The target is a DUF3806 domain-containing protein from bacteria, and the binder is a 92-residue minibinder.

Target sequence: MSYQSWHNYGYGICADDIGHVPVERLQALIRLVPELEKQINSWLQECEITKPEVGDYFEYDNEYHGGFATILQWVIKEAEGIELLYCDDLNGKDYLIYPPQYPWQITDADREMTEERLRTIYAKYVSILTDRAVAVDYQSVENGG

Starting binder sequence: SSLREEVEGIMDRFEEAFDEILESLEAAGMSEARLNQVFDYLNALEDHLYDELMQQRDPDDIMDQLRDAGRFFMPPEVYAMILNAVEAILNS

The predicted pose of the binder on its target:
């Protein structure tokens, strides 16, 4: 059987499973990183947005928005020093995964990033946004392009 | 036979075993997305094993390396199937 060779794989979440989030909870997540909060608030002020909604926060940053996935990526990078991979699938769902590491290329830091540690990290930050259970699992994210 | 010929014979056995693993996972109902994940890993693994064997690396060292961190590419039980097949071929 022949398979396509291009996919994003890793241990993580589908951010679409987070669902609805009151804006106050998103703001609480962003406040964990004061410099990020400052940058976003400055941008909101430049856009003349005084009562931001969740969607306004999604518009911050570059042309490749990933909704909650990219905000979690930024916060976790700054708070934990861990670089997670944002990607989307063919249906437009957003994912946040720990990048795949072939055993022959693995670093000591990668070895310390166990499934249990990743589950703990995801749960810590996702729980700020929602009380819903968001599964942490092996994600296989197909993108045609 | 030359080293290249011996290694290519071993690689044929890996390819056959990996094809059988993929067929069994598909028959067990694994989704196409997860099958593509396993397939991509197996292709990279074949390239790596070829290089290791051409360098005449000790099979025990190869297996120790592979045991470290393959779980993030696929479910652990699937990765165990792959490692068992590689070990069996390297030790045969």
């Amino acid at each position: 059987m022949s398979y396509q060779s291009w996919h994003n794989y890793g241990y993580g979440i589908c951010a679409d499973d987070i669902g609805h989030v009151p804006v106050e909870r998103l703001q609480a997540l962003i406040r964990l990183v004061p410099e990020l909060e400052k940058q976003i608030n400055s941008w909101l002020q430049e856009c003349e947005i005084t009562k931001p909604e969740v969607g306004d926060y999604f518009e911050y940053d570059n042309e490749y928005h990933g909704g909650f996935a990219t905000i979690l990526q930024w916060v976790i990078k700054e708070a934990e020093g861990i670089e997670l991979l944002y990607c989307d699938d063919l249906n437009g769902k957003d994912y946040l995964i720990y990048p795949p590491q072939y055993p022959w290329q693995i670093t000591d830091a990668d070895r310390e990033m166990t499934e249990e540690r990743l589950r703990t990290i995801y749960a810590k930050y996702v729980s700020i946004l929602t009380d819903r259970a968001v599964a942490v699992d092996y994600q296989s994210v197909e993108n045609g392009g | 036979s030359s080293l290249r010929e011996e290694v290519e014979g071993i690689m044929d056995r890996f390819e056959e075993a990996f094809d059988e693993i993929l067929e069994s996972l598909e028959a067990a109902g694994m989704s196409e997305a997860r099958l593509n994940q396993v397939f991509d890993y197996l292709n990279a693994l074949e390239d790596h094993l070829y290089d290791e064997l051409m360098q005449q690396r000790d099979p025990d060292d190869i297996m120790d390396q592979l045991r470290d961190a393959g779980r993030f590419f696929m479910p652990p039980e699937v990765y165990a199937m792959i490692l068992n097949a590689v070990e069996a071929i390297l030790n045969s």

Every structure, contact and change in binding described here is computed, and none has been measured.

Q: Would Asn36→Leu + Ala44→Trp + Phe73→Ile disrupt binding to the target?

A: Yes, binding is predicted to be badly disrupted, so the starting binder remains the working design; only an edit set predicted to improve on it is carried forward. In that binder, helix 2 residue Ala44 packs on the target's Tyr102 and Trp104, loop residue Phe73 packs on Pro100, Gln101 and Tyr102, and Asn36 makes only slight contact. The model doesn't settle how the variant sits. One plausible reason is that a bulky Trp crowds a spot that suits small Ala, but the three edits can't be separated.

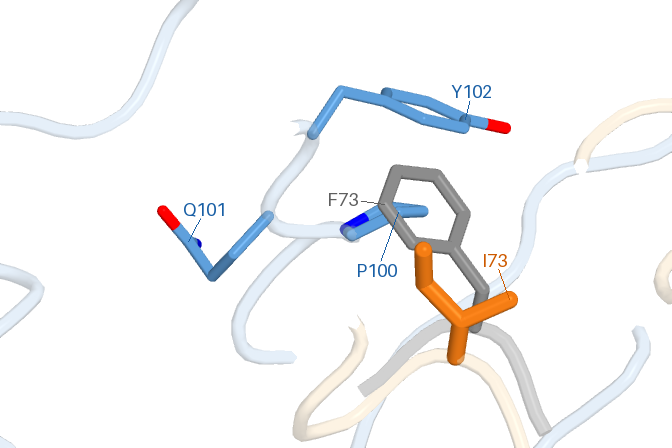
Phe73→Ile beside the target's Pro100, Gln101 and Tyr102, with the old side chain gray, the new one orange and the target's residues blue. In every panel, a dashed line is a polar contact in that particular model; the text follows the consensus of the predictions, so the two can differ.

Q: Would Glu26→Ser + Arg71→Gln leave the binder binding the target any differently from the working design?

A: Yes, more weakly, by prediction, and the working design stands. Glu26, on helix 1, has no steady contact before or after. Loop residue Arg71 grazes the target's Arg111, Thr114 and Glu115; Gln71 grazes Tyr138 instead. The binder also shifts, and Ala69 loses its packing on Ile106. Losing Arg's positive charge near Glu115 may contribute, though the contacts there are slight.

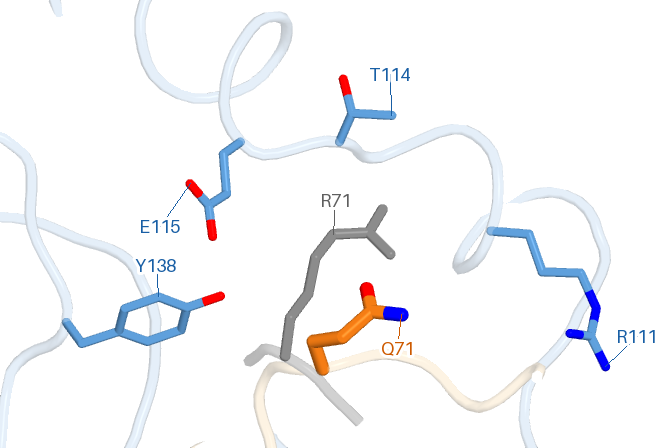
Arg71→Gln, with the target's Arg111, Thr114, Glu115 and Tyr138.

Q: Does Ala69→Asn + Gly70→Val favour binding or disfavour it?

A: Disfavours it, according to the model, so neither edit is kept. Both positions are in the loop after helix 3. Asn69 still packs on the target's Ile106, as Ala69 does, while Gly70's light touch on Pro103 disappears with Val70. A polar Asn is probably a poorer partner for greasy Ile106, but the contacts change too little to explain the result fully.

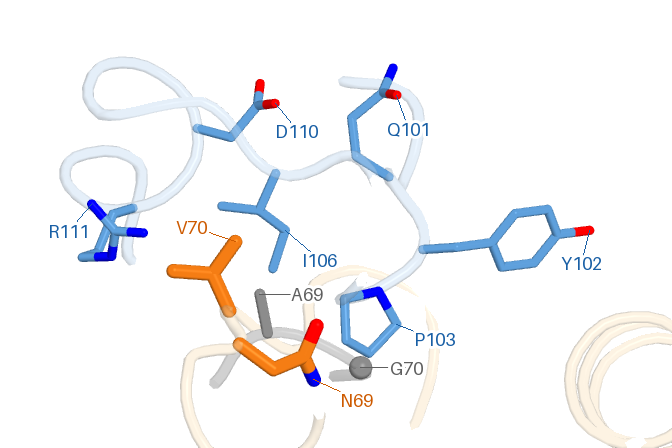
Ala69→Asn and Gly70→Val, near target residues including Pro103 and Ile106.

Q: Is the Ala33→His + Arg71→Tyr + Phe73→Trp variant a poorer binder of the target than the working design?

A: Yes, a poorer binder, by prediction, and the working design is unchanged. Ala33, on helix 2, makes a backbone hydrogen bond to the target's Ser140, Arg71 makes slight contacts, and Phe73 packs on Pro100, Gln101 and Tyr102. The variant's placement is too uncertain to read new contacts. All three replacements are bulky rings, so crowding is a reasonable guess, but no single edit can be blamed.

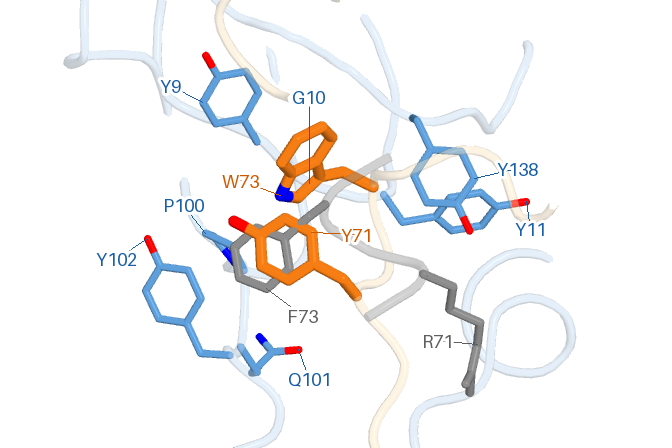
Phe73→Trp and Arg71→Tyr, the variant laid onto the earlier design's pose, near target residues including Tyr11, Pro100 and Tyr102.

Q: Describe the change in predicted affinity resulting from Phe72→Ile + Met74→Asn.

A: Predicted affinity falls, and both loop edits are dropped. Phe72 lightly touches the target's Gln101, Glu115 and Tyr138, whereas Ile72 packs on Ile106. Met74's faint contact with Tyr138 becomes an equally faint one with Tyr9. The binder shifts, bringing Gln37 onto His7 but taking Ala69 off Ile106. Ile72 gains a sensible nonpolar partner, so the contacts alone don't explain the loss.

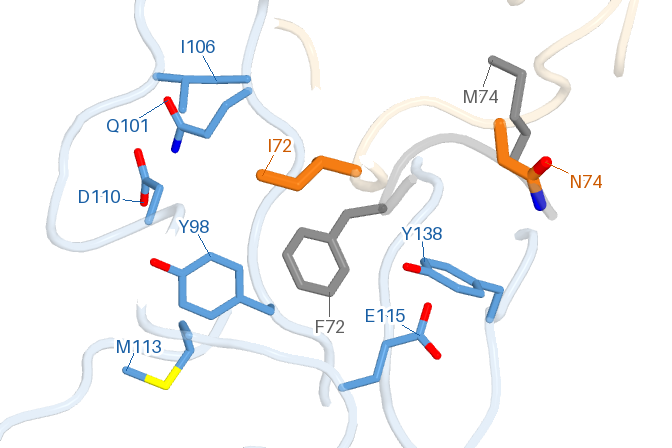
Phe72→Ile and Met74→Asn, near target residues including Ile106, Glu115 and Tyr138.

Q: Quick sanity check on Glu26→Pro + Asp40→Tyr + Tyr41→Val: gain, loss, or wash?

A: Loss, as modelled, so the working design stays put. On helix 2, Asp40 hydrogen-bonds to the target's Tyr9 and packs on it, and Tyr41 packs on Tyr102 and Pro103. Glu26 touches nothing steadily, but it lies within helix 1, where Pro is generally disruptive. That may explain part of the loss, as may the smaller, ringless Val41. The variant has no clear placement to decide between them.

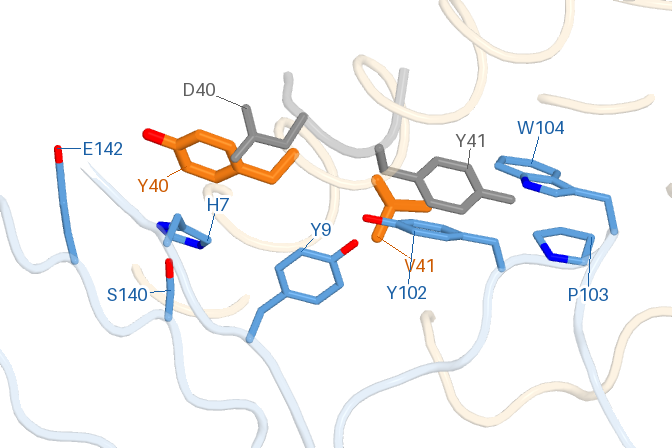
Asp40→Tyr and Tyr41→Val, near target residues including Tyr9, Tyr102 and Pro103.

Q: Would Tyr41→Met + Asp68→Tyr disrupt binding to the target?

A: Yes, binding is predicted to be disrupted, and neither edit goes forward. Tyr41 starts out packed on the target's Tyr102 and Pro103, and loop residue Asp68 forms a salt bridge with Arg111. The variant's pose can't be trusted in detail. Still, Tyr68 has no negative charge to pair with Arg111, which is a likely cost. Met41's share remains unknown.

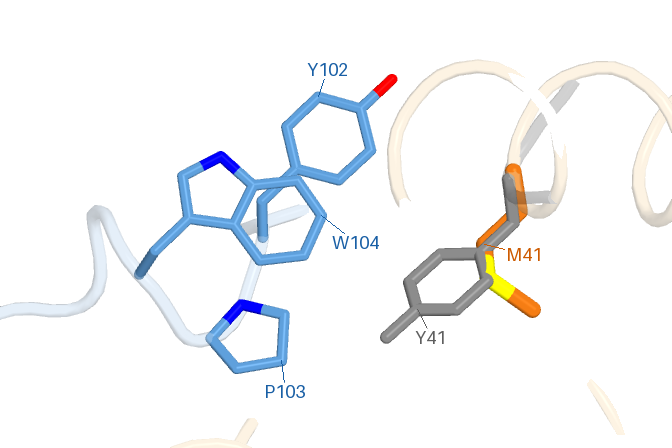
Tyr41→Met, the variant laid onto the earlier design's pose, with the target's Tyr102, Pro103 and Trp104.

Q: Would Arg34→Tyr + Ala69→His leave the binder binding the target any differently from the working design?

A: Yes, far more strongly, by prediction, and this variant becomes the working design. On helix 2, Arg34 gives up a salt bridge with the target's Asp137, and Tyr34 packs on His7. In the loop, contact moves from Ile106 under Ala69 to Pro103 under His69. The binder shifts, so that Ser31 hydrogen-bonds to Glu142 and Gln37 packs on His7 and hydrogen-bonds to its backbone. Aromatic packing at His7 and Pro103 probably helps, though the two edits aren't separated.

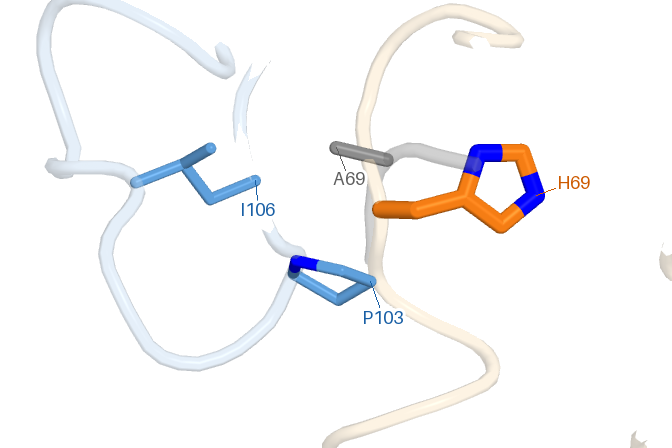
Ala69→His, with the target's Pro103 and Ile106.

Q: Does Asp68→Gln + Phe73→Tyr favour binding or disfavour it?

A: Disfavours it strongly, in the model's estimate, so Asp68 and Phe73 stay. Gln68 keeps a hydrogen bond to the target's Arg111 and adds one to Pro103's backbone, but being neutral it can't form Asp68's salt bridge, a probable cost. Tyr73 still packs on Pro100 but trades Pro103 for Tyr102. Elsewhere, His69 comes off Pro103 and Phe72 loses both its packing on Tyr138 and its backbone hydrogen bond to that residue.

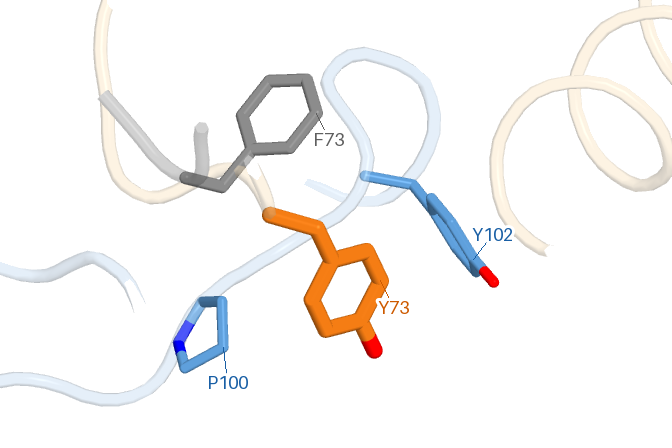
Phe73→Tyr, the old binder laid onto the new pose, with the target's Pro100 and Tyr102.

Q: Is the Ala44→Tyr + Phe73→Tyr variant a poorer binder of the target than the working design?

A: Yes, a much poorer binder, by prediction, and the working design holds. Tyr44 packs on the target's Tyr102 and Trp104 just as Ala44 does. Tyr73 again swaps Pro103 for Tyr102, and the contacts of His69 with Pro103 and Phe72 with Tyr138 are lost again. Tyr73's added polar hydroxyl may sit poorly here, but Tyr44's extra bulk is an equally open explanation.

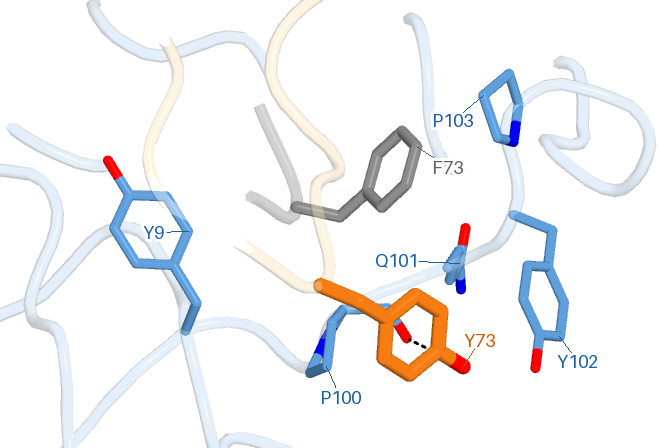
Phe73→Tyr, near target residues including Pro100, Tyr102 and Pro103.

Q: Describe the change in predicted affinity resulting from Leu45→Ala + Phe72→Asp.

A: Predicted affinity falls, and the edits are set aside. Helix 2 residue Leu45 packs on the target's Trp104, and the smaller Ala45 still does. Phe72 packs on Tyr138 and hydrogen-bonds to it through its backbone; Asp72 loses both and packs on Tyr9. Gln37 also loses its hydrogen bond to His7's backbone. Swapping a large nonpolar ring for a small charged group is a likely part of the cost.

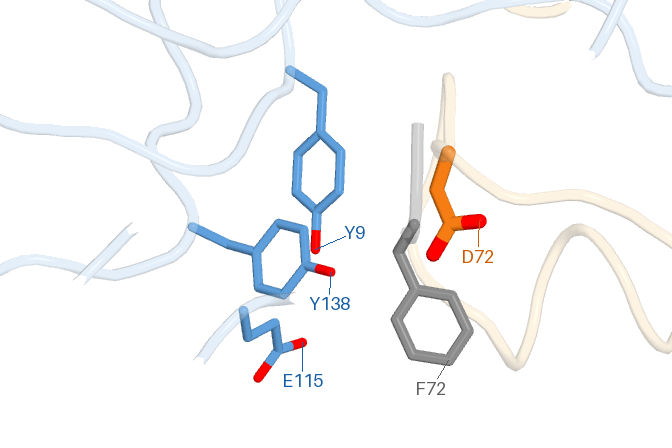
Phe72→Asp, with the target's Tyr9, Glu115 and Tyr138.

Q: Quick sanity check on Leu66→Phe + Asp68→Gln: gain, loss, or wash?

A: Loss, and a large one by prediction, so nothing changes in the working design. On helix 3, Phe66 keeps Leu66's packing on the target's Trp104 and adds Pro103. Gln68, however, barely reaches Arg111, and the salt bridge is gone, which plausibly matters more than the added packing. Gln65 also comes off Trp104, and Phe72 loses its contacts with Tyr138.

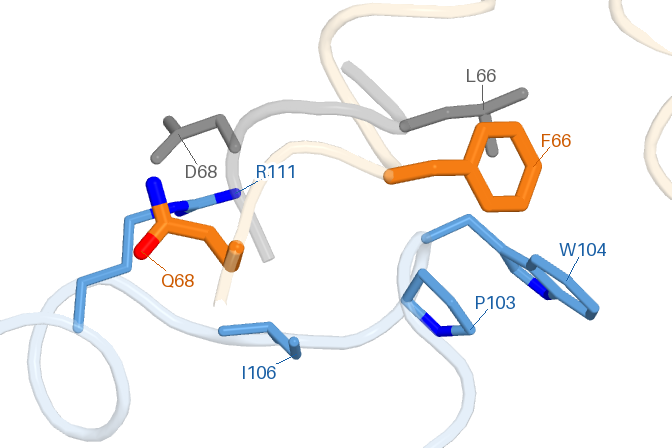
Leu66→Phe and Asp68→Gln, with the target's Pro103, Trp104, Ile106 and Arg111.

Q: Would Asp40→His + Ala44→Tyr + Leu66→Phe disrupt binding to the target?

A: Yes, severe disruption is predicted, and all three edits are discarded. Asp40 now only brushes the target's Tyr102, and His40 touches nothing steadily. Tyr44 keeps its packing on Tyr102 and Trp104 and gains a hydrogen bond to Gln105, while Phe66 adds Pro103. Yet His69 loses Pro103 and Phe72 loses Tyr138. The larger rings may displace these neighbours, so local gains needn't help the whole.

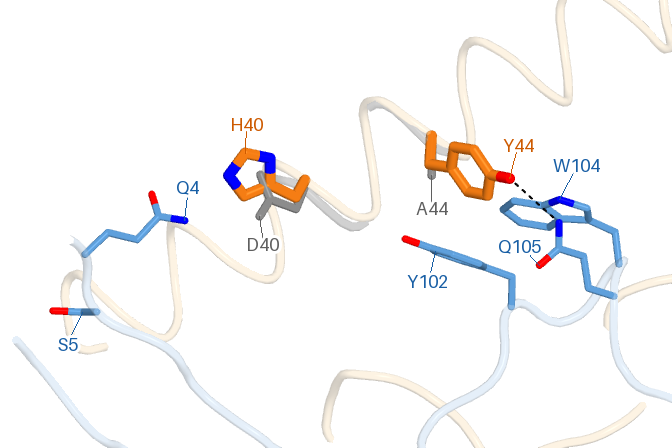
Ala44→Tyr and Asp40→His, near target residues including Tyr102, Trp104 and Gln105.

Q: Would Tyr34→Arg + Arg71→Glu leave the binder binding the target any differently from the working design?

A: Yes, far more weakly, by prediction, so Tyr34 and Arg71 remain. Arg34 loses Tyr34's packing on the target's His7. Arg71 packs on Tyr98 and hydrogen-bonds to the backbones of Asp110 and Met113; Glu71 instead packs on Thr114 and Glu115 and hydrogen-bonds to Glu115's backbone. That puts two negative charges close together, a likely penalty. Ser31 also loses its hydrogen bond to Glu142.

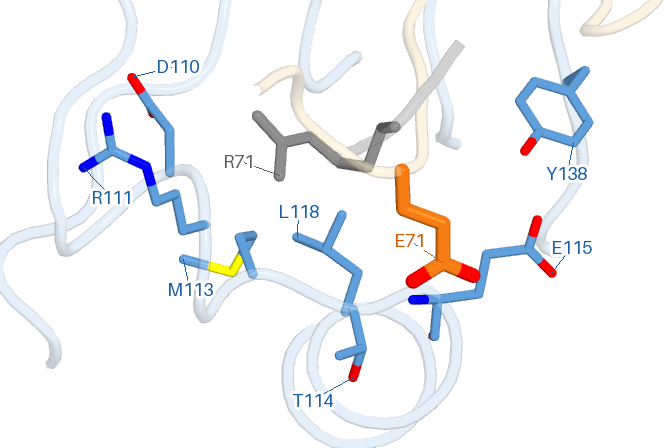
Arg71→Glu, near target residues including Asp110, Met113, Thr114 and Glu115.

Q: Does Asn36→Gln + Leu66→Met + Phe73→Tyr favour binding or disfavour it?

A: Disfavours it strongly, as computed, and the working design is kept. Asn36 barely meets the target's Ser5, and Gln36 has no steady contact. Leu66 packs on Trp104, but Met66 only grazes Pro103. Tyr73 trades Pro103 for Tyr102 once more. The binder shifts, and the unedited Arg71 loses Tyr98, Asp110 and Met113. Lost nonpolar packing on Trp104 is one plausible cause among several.

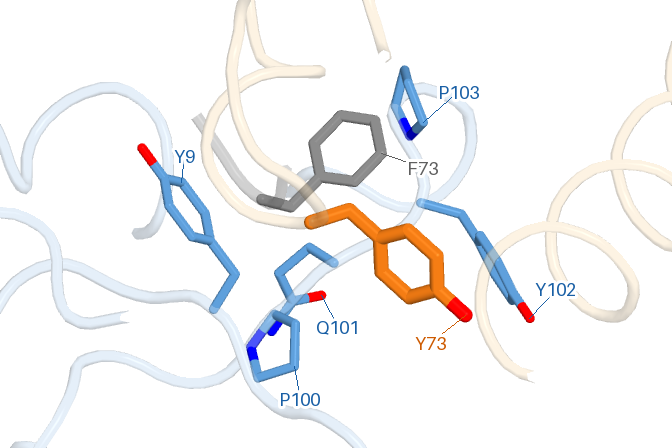
Phe73→Tyr, near target residues including Tyr9, Pro100 and Tyr102.

Q: Is the Tyr34→Lys + Asn36→Gln + Leu45→Ala variant a poorer binder of the target than the working design?

A: Yes, a far poorer binder, by prediction, so it isn't adopted. Lys34 leaves the target's His7 and only skims Asp137, Tyr138 and Ser140. Gln36 packs on His7 instead, and Ala45 still meets Trp104. The binder shifts, and several contacts of the starting binder return, including Asp40's hydrogen bond to Tyr9. Lys has no aromatic ring to offer His7, which may help explain the slip.

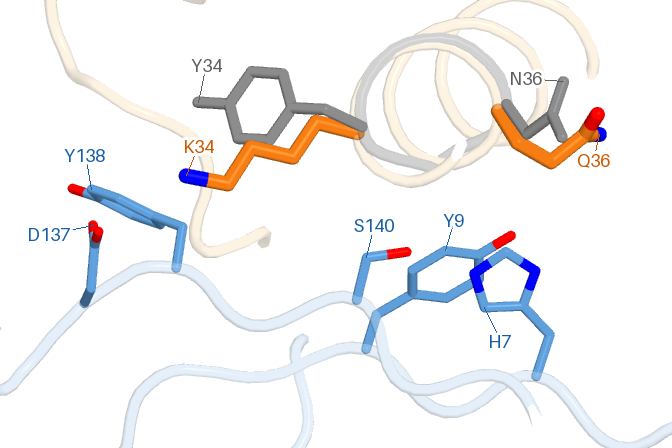
Tyr34→Lys and Asn36→Gln, the old binder laid onto the new pose, near target residues including His7, Asp137 and Ser140.

Q: Describe the change in predicted affinity resulting from Met11→Gln + Tyr34→Lys + Asn36→Gln.

A: Predicted affinity falls sharply, and the working design stands. Met11, on helix 1, has no steady target contact before or after, and Gln36 loses Asn36's slight one. Lys34 still packs on the target's His7, though without an aromatic ring. Phe72 loses its backbone hydrogen bond to Tyr138, and Phe73 moves from Pro103 to Gln101. These changes look modest beside so large a drop, which the contacts don't fully explain.

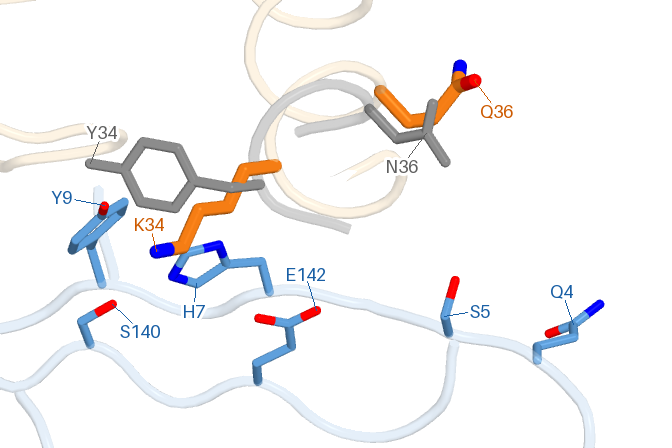
Tyr34→Lys and Asn36→Gln, near target residues including Ser5, His7 and Glu142.

Q: Quick sanity check on Leu66→Trp + Arg71→Ser: gain, loss, or wash?

A: Loss, again a large one by prediction, so both edits are dropped. Trp66 packs on the target's Pro103 rather than Trp104. Ser71 hydrogen-bonds to Tyr98's backbone but loses Arg71's packing there and its hydrogen bonds to Asp110 and Met113. The binder shifts, breaking the salt bridge between Asp68 and Arg111. Ser is probably too short to replace Arg71's contacts, though Trp66 may be just as much to blame.

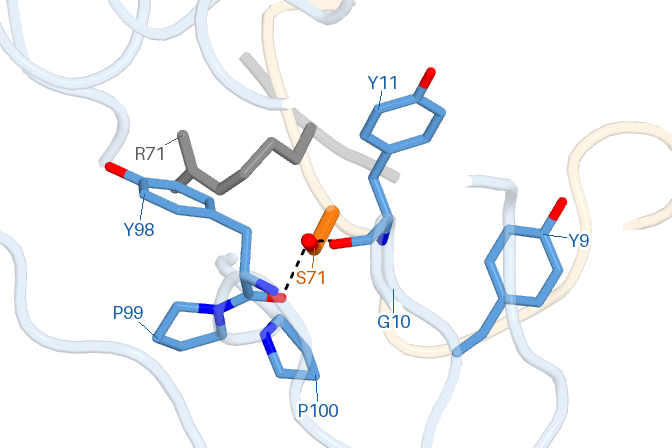
Arg71→Ser, the old binder laid onto the new pose, near target residues including Tyr11, Tyr98 and Pro100.

Q: Would Gln37→Asp + Tyr41→Phe + Arg71→Met disrupt binding to the target?

A: No, it is predicted to enhance binding, and the variant becomes the working design. Asp37 still packs on the target's His7 but hydrogen-bonds to its side chain rather than its backbone. Phe41 keeps Tyr41's packing on Tyr102 and Trp104. Met71 gives up Arg71's hydrogen bonds and packs on Tyr11, Tyr98, Met113, Glu115 and Leu118. That mostly nonpolar surface plausibly suits Met, but the edits' shares can't be separated.

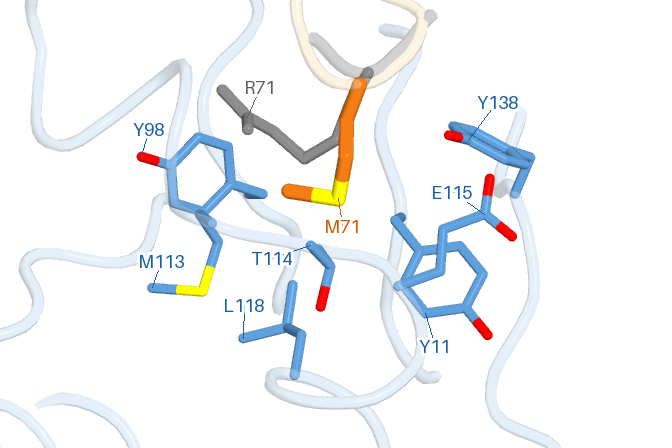
Arg71→Met, near target residues including Tyr11, Tyr98, Met113 and Leu118.

Q: Which design finishes as the best, and how does it compare with the starting binder?

A: The last one, carrying Arg34→Tyr, Gln37→Asp, Tyr41→Phe, Ala69→His and Arg71→Met. It is predicted to bind far better than the starting binder, and its modelled interface is confident.

Final binder sequence: SSLREEVEGIMDRFEEAFDEILESLEAAGMSEAYLNDVFDFLNALEDHLYDELMQQRDPDDIMDQLRDHGMFFMPPEVYAMILNAVEAILNS

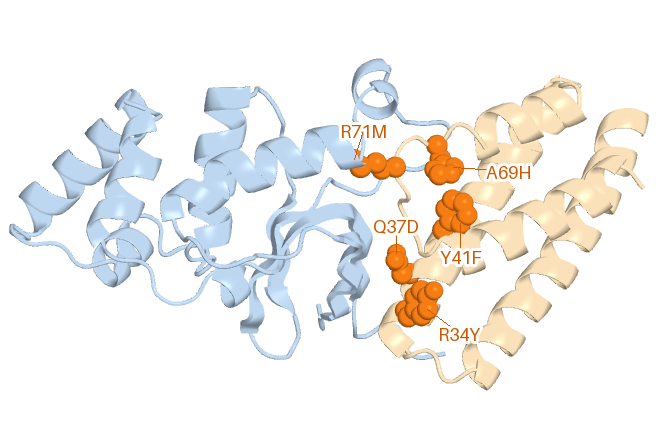
The whole final complex, with the target pale blue, the binder pale orange and the side chains that differ from the start shown as orange spheres.

Q: What does this target want from a binder?

A: The predictions favour a mostly nonpolar, aromatic-rich face with a few well-placed polar contacts. No edit was tried alone, so each lesson is tentative. On helix 2, they favour Tyr at 34 against the target's His7, over Arg or Lys; Asp at 37 for a hydrogen bond to His7; and an aromatic at 41. Small Ala at 44, with Leu at 45 and 66, suits the area around Trp104; larger rings at 44 or 66 appear only in weaker designs, even when they add contacts. In the loop, Asp68 is worth keeping for its salt bridge with Arg111, and His69 for Pro103. Met71 suits the patch around Tyr98, Met113 and Leu118, where Gln, Tyr, Glu and Ser all appear in losing designs. Phe is favoured at 72 and 73, and even Tyr at 73 accompanies large predicted losses. The things to avoid are negative charge near Glu115, loss of charge at 68, and extra bulk that gains one contact while unsettling its neighbours.